The binder covers a surface of DNA polymerase III subunit chi, from Gammaproteobacteria, where exposed aromatic side chains lie between glutamates and a proline-rich loop. All structures and outcomes here are computed, with no binding measurement behind them.

Target sequence: MEITFYVLAADAPLSARLNTACRLVDKAWQQNRKVLVQAGGRAEAEAVDELLWSFRAESFIPHHLVGDGPTPPPPVRIGWEDSLPGDSRDILINLGAGIPAGFERFQRVIEIVAGTDAEREQARDHWREYRRLGYAVQAHELKG

Starting binder: NKEHELYLKLKERFVKQAEEFLKEGLSFEALKKEISKTIIRESSKVLNKEDQEIFYKLIIFYMKKFFEHRLRELNQ

Computed backbone of the complex, before any changes:
């Protein structure tokens, strides 16, 4: 399993965290990968759901909130509840304050480190916990 | 995955058509009518009949979500 922390530039705008998540979703989807975005709450999940239609001019990534939409499910879903969908096991993008139970079944886990002191401390907590559990973690800085 | 590749092939064209219809004040139902022939034609080349029906329903659903989202943005 691969765990990656994408570290935003110190001068990144407040919107950069969700926009970065959307760009990572898009890259994964174009490579025919499936993505679960785990939001920190319902409002954040709805914001990602909306932003995925519009973060780029020609964005048309098939997605909906976990529990919504038609069957079969799309390659991209956004959740906010504590339990992850059992059929999601490719890429997890974690936006929440904690590490979701069930993260261990994913091929790749992505964390996005934003600019506030609270968000940076939360990311450090996740980094330490992944390492305590025995996972190798990588960081990549994003220039913006 | 045949559905994924077909979706990628069609998406740029359909997004462009949706934006044109939005600028002209045309309805999603008019857009659906315009794109349906292309969906049916292209999917019949690569998908069996059952998968064509599923693909049609899914791409129409996502195009409607996209269209409704962009319409809300225009009205704000």
């Amino acid at each position: 399993m691969e765990i990656t922390f994408y570290v935003l530039a110190a001068d990144a705008p407040l919107s950069a965290r969700l926009n970065t998540a959307c760009r990572l979703v898009d890259k994964a989807w174009q490579q025919n990968r499936k993505v679960l975005v785990q939001a920190g709450g319902r409002a954040e999940a709805e914001a990602v759901d909306e932003l995925l239609w519009s973060f780029r001019a020609e964005s048309f990534i098939p997605h909906h909130l976990v529990g919504d939409g038609p069957t079969p499910p799309p390659p991209v879903r956004i959740g906010w509840e504590d339990s992850l969908p059992g059929d999601s096991r490719d890429i997890l993008i974690n936006l929440g304050a904690g590490i979701p139970a069930g993260f261990e079944r994913f091929q790749r886990v992505i964390e996005i480190v934003a600019g506030t002191d609270a968000e940076r401390e939360q990311a450090r907590d996740h980094w330490r916990e992944y390492r305590r559990l025995g996972y190798a973690v990588q960081a990549h800085e994003l220039k913006g | 995955n045949k559905e994924h590749e077909l979706y990628l092939k069609l998406k740029e064209r359909f997004v462009k058509q949706a934006e044109e219809f939005l600028k002209e004040g045309l309805s999603f139902e008019a857009l659906k009518k315009e794109i349906s022939k292309t969906i049916i034609r292209e999917s019949s080349k690569v998908l069996n009949k059952e998968d064509q029906e599923i693909f049609y329903k899914l791409i129409i659903f996502y195009m409607k979500k996209f269209f409704e989202h962009r319409l809300r943005e225009l009205n704000q």

The binder's first helix lies over target Trp29 and Phe60. Its third runs from target Pro70 and Pro72, past Phe60 and Trp53, to Glu50. The starting design is the first lead, and every replacement is made in the binder.

## Variant 1

Tyr7His/Ile54Val/Tyr62Arg/Met63Leu is predicted to destabilize the complex severely. No reliable pose emerges. In the lead, binder Tyr7, Tyr62 and Met63 all touch target Phe60, and Ile54 meets target Pro72. Putting a charge into the nonpolar cluster around Phe60 may be especially costly.

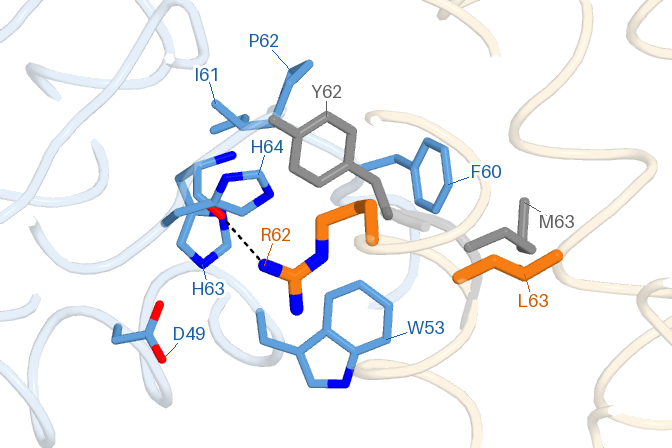
Tyr62Arg/Met63Leu near target Trp53, Phe60 and Pro62, with old side chains gray, new ones orange and target residues blue. Dashes in these pictures mark polar contacts in a single prediction; the text counts only contacts that most of the models share.

## Variant 2

Leu58Met/Arg72Gln/Glu73Met is expected to be a weaker binder, with some doubt. Binder position 58 loses its hold on target Pro70 and Pro72. Neutral Gln72 gives up the salt bridge to target Glu50, and binder His69 loses its hydrogen bond there too. Met73 settles against target Ser54, apparently without compensating.

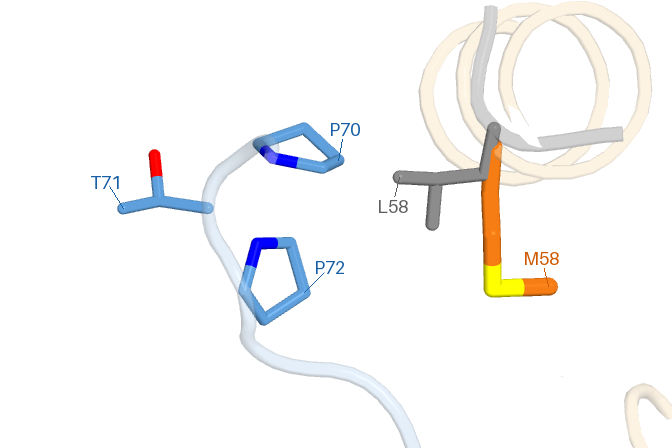
Leu58Met beside target Pro70, Thr71 and Pro72.

## Variant 3

Glu12His/His69Arg is expected to be a much weaker binder. Binder Glu12 sits unfavorably near target Glu58, while His69 bonds to target Glu50 and touches Trp53. Both replacements look reasonable on charge alone, yet the variant cannot be placed with confidence, and the old contacts do not explain why.

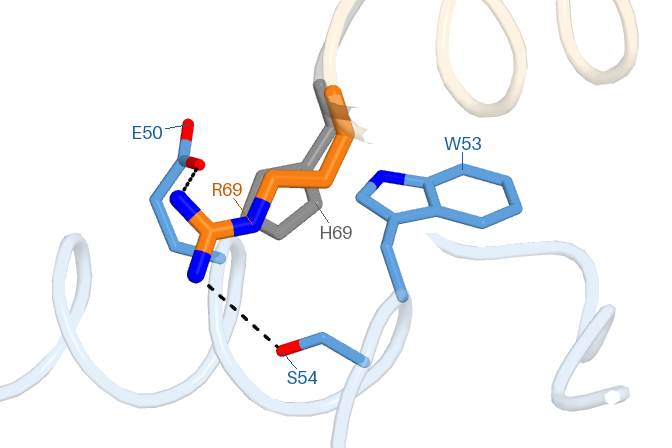
His69Arg with target Glu50, Trp53 and Ser54.

## Variant 4

For Glu12Ile/Tyr62Val/Arg72Glu, the prediction is a strongly destabilized complex. Its binding mode is unresolved. Valine probably cannot span target Trp53, Phe60, Pro62 and Pro74 as binder Tyr62 does, and Glu72 would face target Glu50 with a like charge.

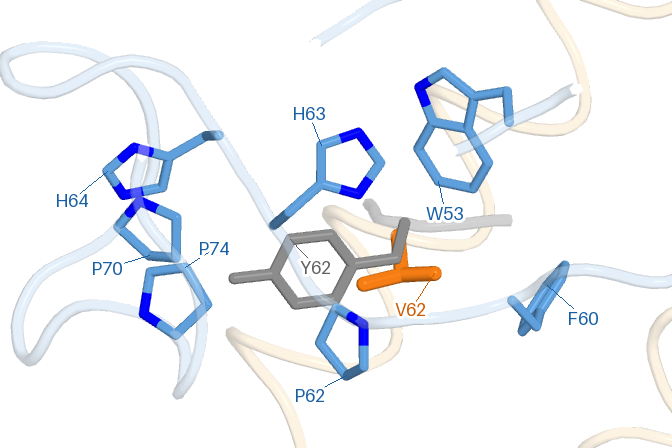
Tyr62Val among target Trp53, Phe60, Pro62 and Pro74.

## Variant 5

Val15Pro/Met63Ile is predicted to destabilize the complex greatly. Both original side chains rest against target Phe60, and the variant finds no dependable placement. Proline lacks the backbone NH needed within a helix, so it may distort the binder's first helix.

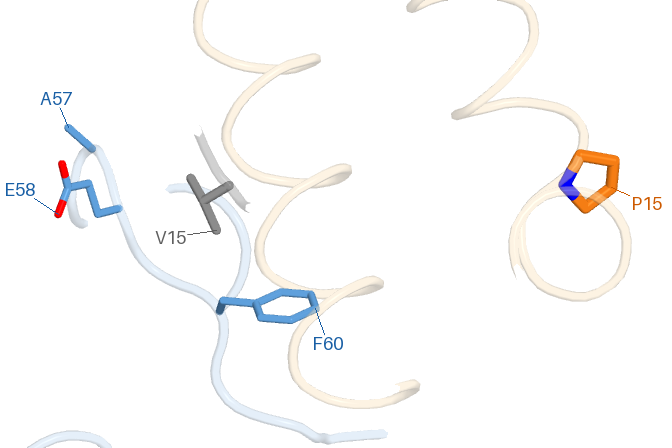
Val15Pro near target Ala57, Glu58 and Phe60, with the variant laid onto the earlier design's pose.

## Variant 6

A far weaker binder is expected from Leu8Lys/Tyr62Phe. The model gives no trustworthy arrangement. Lysine puts a charge where binder Leu8 covers target Trp29, and phenylalanine keeps the ring at position 62 but drops its hydroxyl. Either change could be responsible.

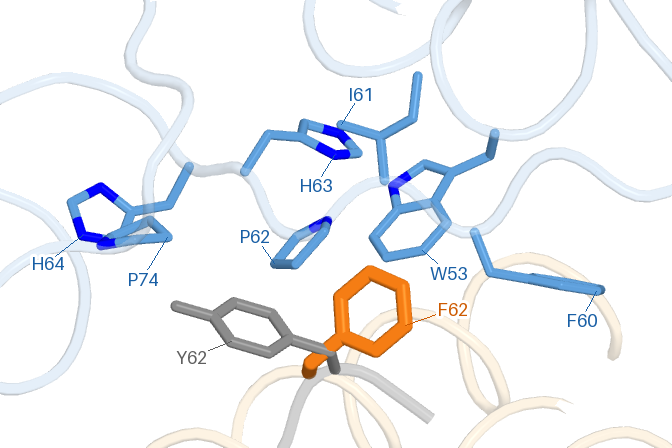
Tyr62Phe with target Trp53, Phe60, Pro62 and His64.

## Variant 7

Asn1Leu/Tyr62His/Met63Trp is predicted to leave the complex much less stable. Its docking is uncertain. Binder Asn1 only grazes target Asn32, so suspicion falls on the replacements beside target Phe60: a smaller ring at position 62 and a very bulky one at 63.

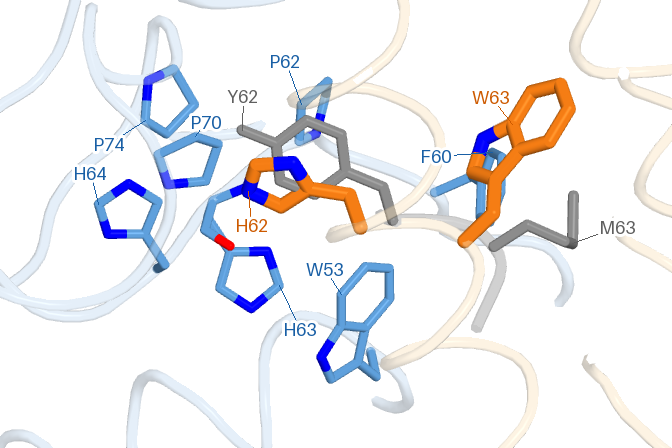
Tyr62His/Met63Trp near target Trp53, Phe60 and Pro62.

## Variant 8

Tyr7Trp/Leu26Lys is expected to be a much stronger binder and becomes the current lead. Binder Trp7 meets the same target residues as tyrosine, Trp29, Phe60 and Pro62, though without the hydrogen bond to the Phe60 backbone. Its larger ring plausibly covers this patch better. Lys26 makes no lasting target contact, but its share cannot be separated.

Elsewhere, binder His4 and Lys57 gain hydrogen bonds to target Asn32 and the Thr71 backbone, respectively, and binder Glu12 no longer crowds target Glu58.

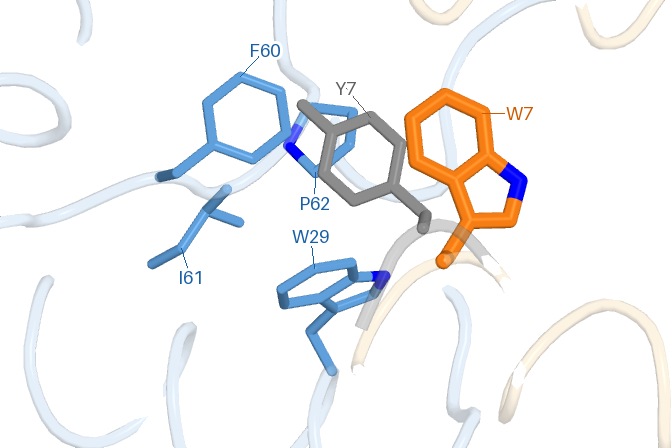
Tyr7Trp with target Trp29, Phe60 and Pro62.

## Variant 9

His4Arg/Glu20Lys/His69Ala is predicted to destabilize the complex markedly. Binder Arg4 retains hydrogen bonds to the backbone of target Trp29 and Gln30, but loses histidine's packing against Trp29 and its bond to Asn32. Ala69 still touches target Trp53 but cannot bond to Glu50, and position 20 stays off the interface. The cost may lie with Arg4, though it is not isolated.

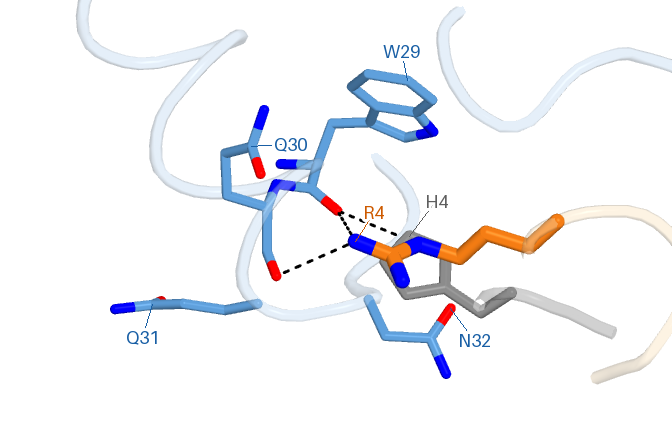
His4Arg beside target Trp29, Gln30 and Asn32.

## Variant 10

Leu8Tyr/Lys16Leu/Ile54Thr/Leu58Arg is expected to bind far more weakly. Binder Arg58 trades nonpolar contact with target Pro70 and Pro72 for backbone hydrogen bonds to Pro72 and Pro73, perhaps a poor exchange on a proline-rich surface. Tyr8 extends to target Gln30, Thr54 still meets Pro72, and Leu16 makes no stable contact. The bonds gained by binder His4 and Lys57 in variant 8 disappear.

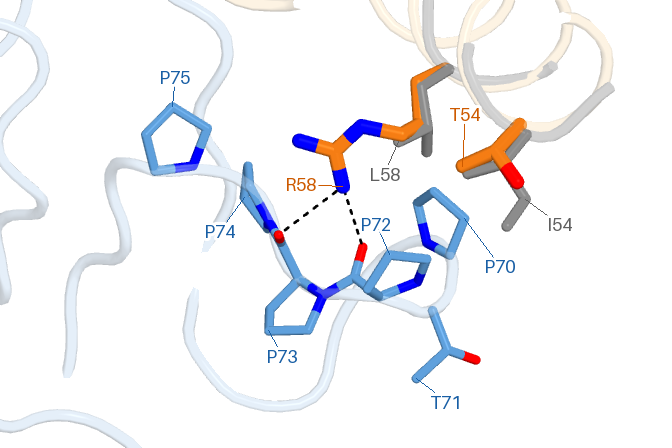
Leu58Arg/Ile54Thr along the target loop from Pro70 to Pro75.

## Variant 11

Leu58Met/Ile59Tyr/His69Ala is predicted to stabilize the complex, and all three replacements are carried forward. Binder Tyr59 reaches target Phe60, which isoleucine did not, and Met58 here keeps contact with target Pro70 and Pro72. Binder Trp7 and Lys11 gain hydrogen bonds to the backbone of target Phe60 and Glu58, respectively.

Ala69 again forfeits the bonds to target Glu50, so these are dispensable in this setting. Fuller enclosure of Phe60 is a plausible source of the gain.

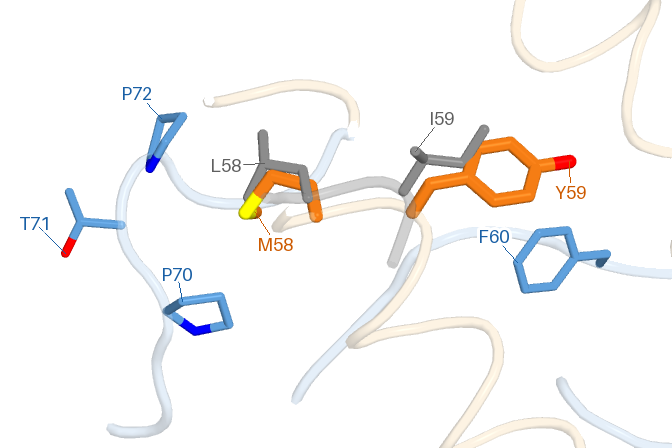
Leu58Met/Ile59Tyr with target Phe60, Pro70 and Pro72.

## Variant 12

With Tyr59Leu/Tyr62Val/Lys65Ile, the complex is predicted to be heavily destabilized. No convincing pose remains. The variant removes two rings from around target Phe60 and shortens the side chain that lies against target Trp53 at binder position 65, probably leaving both target aromatics poorly covered.

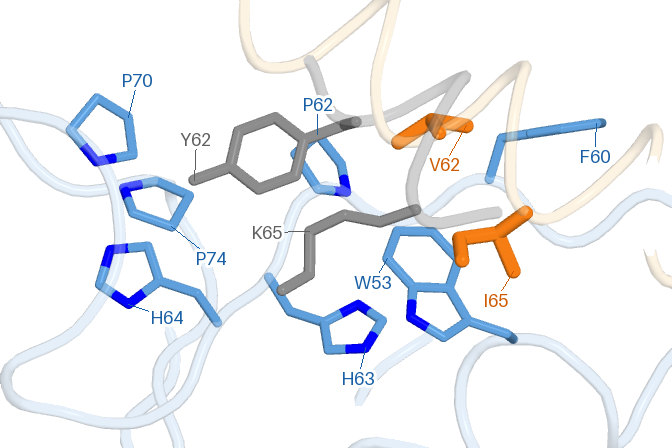
Tyr62Val/Lys65Ile near target Trp53, Phe60 and Pro62.

## Variant 13

Met58Thr/Tyr62Asn/Phe66Leu is expected to bind about as well as the current lead and is not carried forward. Binder Asn62 still touches target Trp53, Phe60 and Pro62, loses Pro74, and hydrogen-bonds to His64 and the His63 backbone. These polar contacts may offset the missing ring. Leu66 keeps phenylalanine's partners, target Trp53 and Phe60, while Thr58 only brushes target His64 and Pro70.

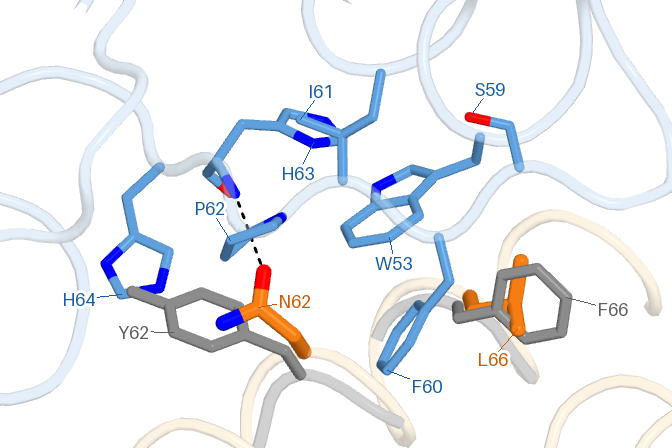
Tyr62Asn/Phe66Leu with target Trp53, Phe60, His63 and His64.

## Variant 14

Gln17Ile/Phe61Tyr/Met63Phe/Phe66Leu is expected to be a stronger binder and takes over as the current lead. The new hydroxyl of binder Tyr61 bonds to the backbone of target Gly69 while its ring stays against Pro70. Phe63 sets a ring against target Phe60, Leu66 maintains contact with Trp53 and Phe60, and Ile17 does not engage the target. The added bond and rearranged packing may both contribute, despite binder Val15 losing contact with target Phe60.

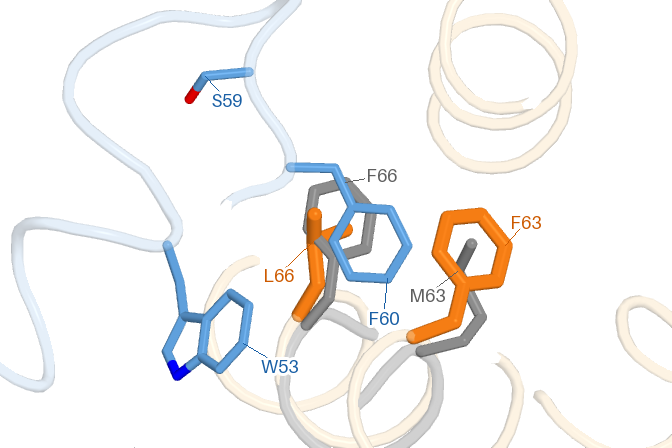
Phe66Leu/Met63Phe beside target Trp53, Ser59 and Phe60.

## Variant 15

Tyr61Met/Arg70Gln is predicted to destabilize the complex sharply. Neither new side chain holds a contact with the target. Binder Tyr61's grip on target Gly69 and Pro70 is lost, as are Arg70's hydrogen bonds to the backbone of target Trp53, Arg56, Ala57 and Ser59. Glutamine, shorter and with fewer donors, likely cannot reproduce that network.

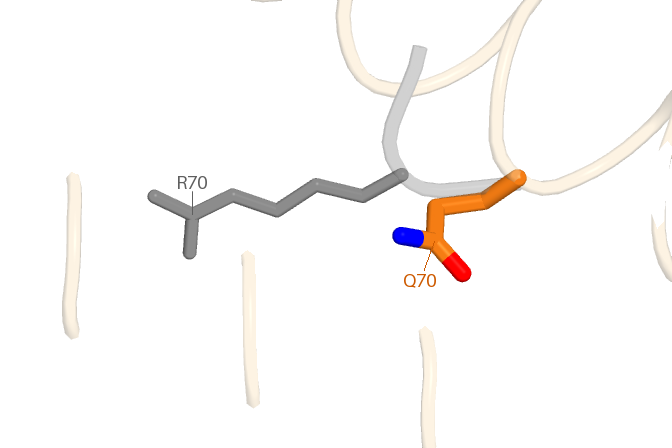
Arg70Gln, with the old binder laid onto the new pose and no target residues drawn.

## Variant 16

Trp7Leu/Met58Phe/Tyr61Trp/Tyr62Ile is expected to be a substantially weaker binder. Binder Leu7 only skims target Pro62, abandoning Trp29 and Phe60. Ile62 loses target Pro74 and the hydrogen bond to His64, and Trp61 lacks the bond to target Gly69. Phe58 and Trp61 spread further over the target around Pro70, but this apparently cannot repay those losses.

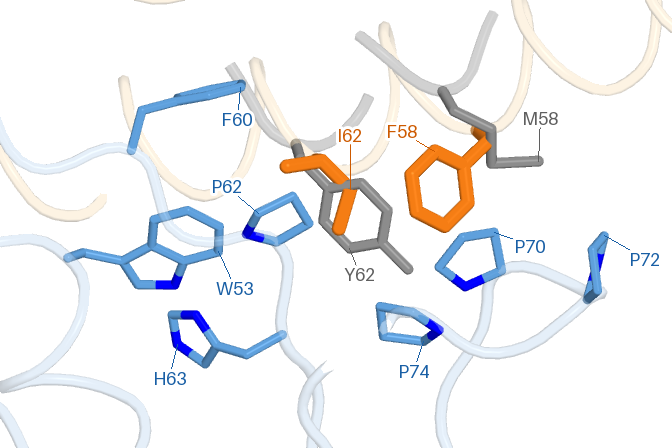
Tyr62Ile/Met58Phe among target Trp53, Phe60, Pro62, Pro70 and Pro74.

## Variant 17

A large destabilization of the complex is predicted for His4Arg/Trp7Tyr. Both new side chains keep their predecessors' partners, and binder Arg4 even adds a bond to the target Gln30 backbone, although Tyr61 loses its bond to target Gly69. These contacts hardly explain so large a drop. The result agrees with variants 8 and 9 in suggesting a preference for Trp7 and His4, without isolating either.

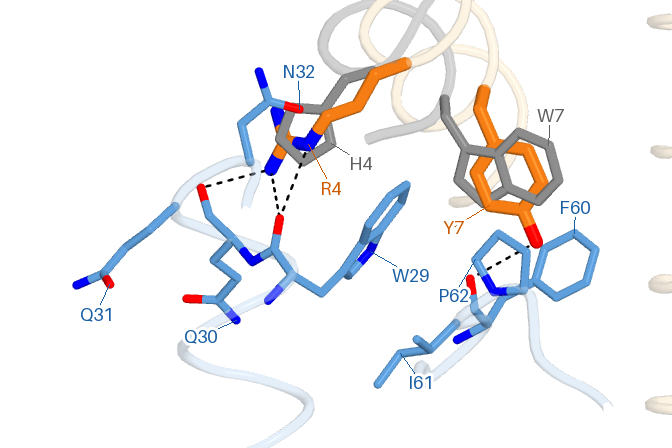
His4Arg/Trp7Tyr with target Trp29, Gln30, Asn32 and Phe60.

## The resulting design

Variant 14 is the best design overall, with a confidently modelled interface and far stronger predicted binding than the start. It carries Tyr7Trp/Gln17Ile/Leu26Lys/Leu58Met/Ile59Tyr/Phe61Tyr/Met63Phe/Phe66Leu/His69Ala.

Final sequence: NKEHELWLKLKERFVKIAEEFLKEGKSFEALKKEISKTIIRESSKVLNKEDQEIFYKMYIYYFKKLFEARLRELNQ

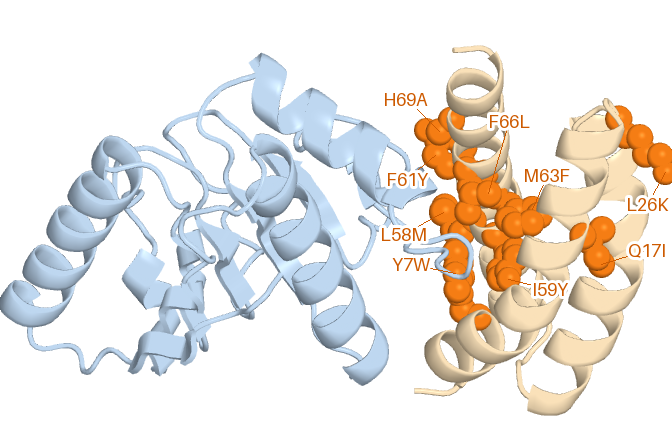
The whole final complex, with the target pale blue, the binder pale orange and side chains that differ from the start as orange spheres.

## What the target wants

The predictions favor an aromatic, largely nonpolar enclosure of target Phe60, built from binder Trp7, Tyr59, Tyr62, Phe63 and Leu66. Target Trp29 is best covered by binder His4, Trp7 and Leu8, and target Trp53 by positions 62, 65, 66 and 69, where alanine can suffice at the last. Position 62 appears to suit a side chain that both packs and hydrogen-bonds toward target His64: tyrosine or, in one combination, asparagine.

Around this core, the predictions favor Tyr61 and a nonpolar residue at 58 against the target's proline-rich loop. They also favor binder Lys11 and Arg70 as donors to the target backbone, and Arg72 opposite target Glu50.

Changes to avoid include smaller side chains at binder position 7, arginine at 4, 58 or 62, purely nonpolar residues at 62, proline within the first helix, and loss of either arginine at 70 or 72. Because every variant combines several replacements, these preferences remain inferences.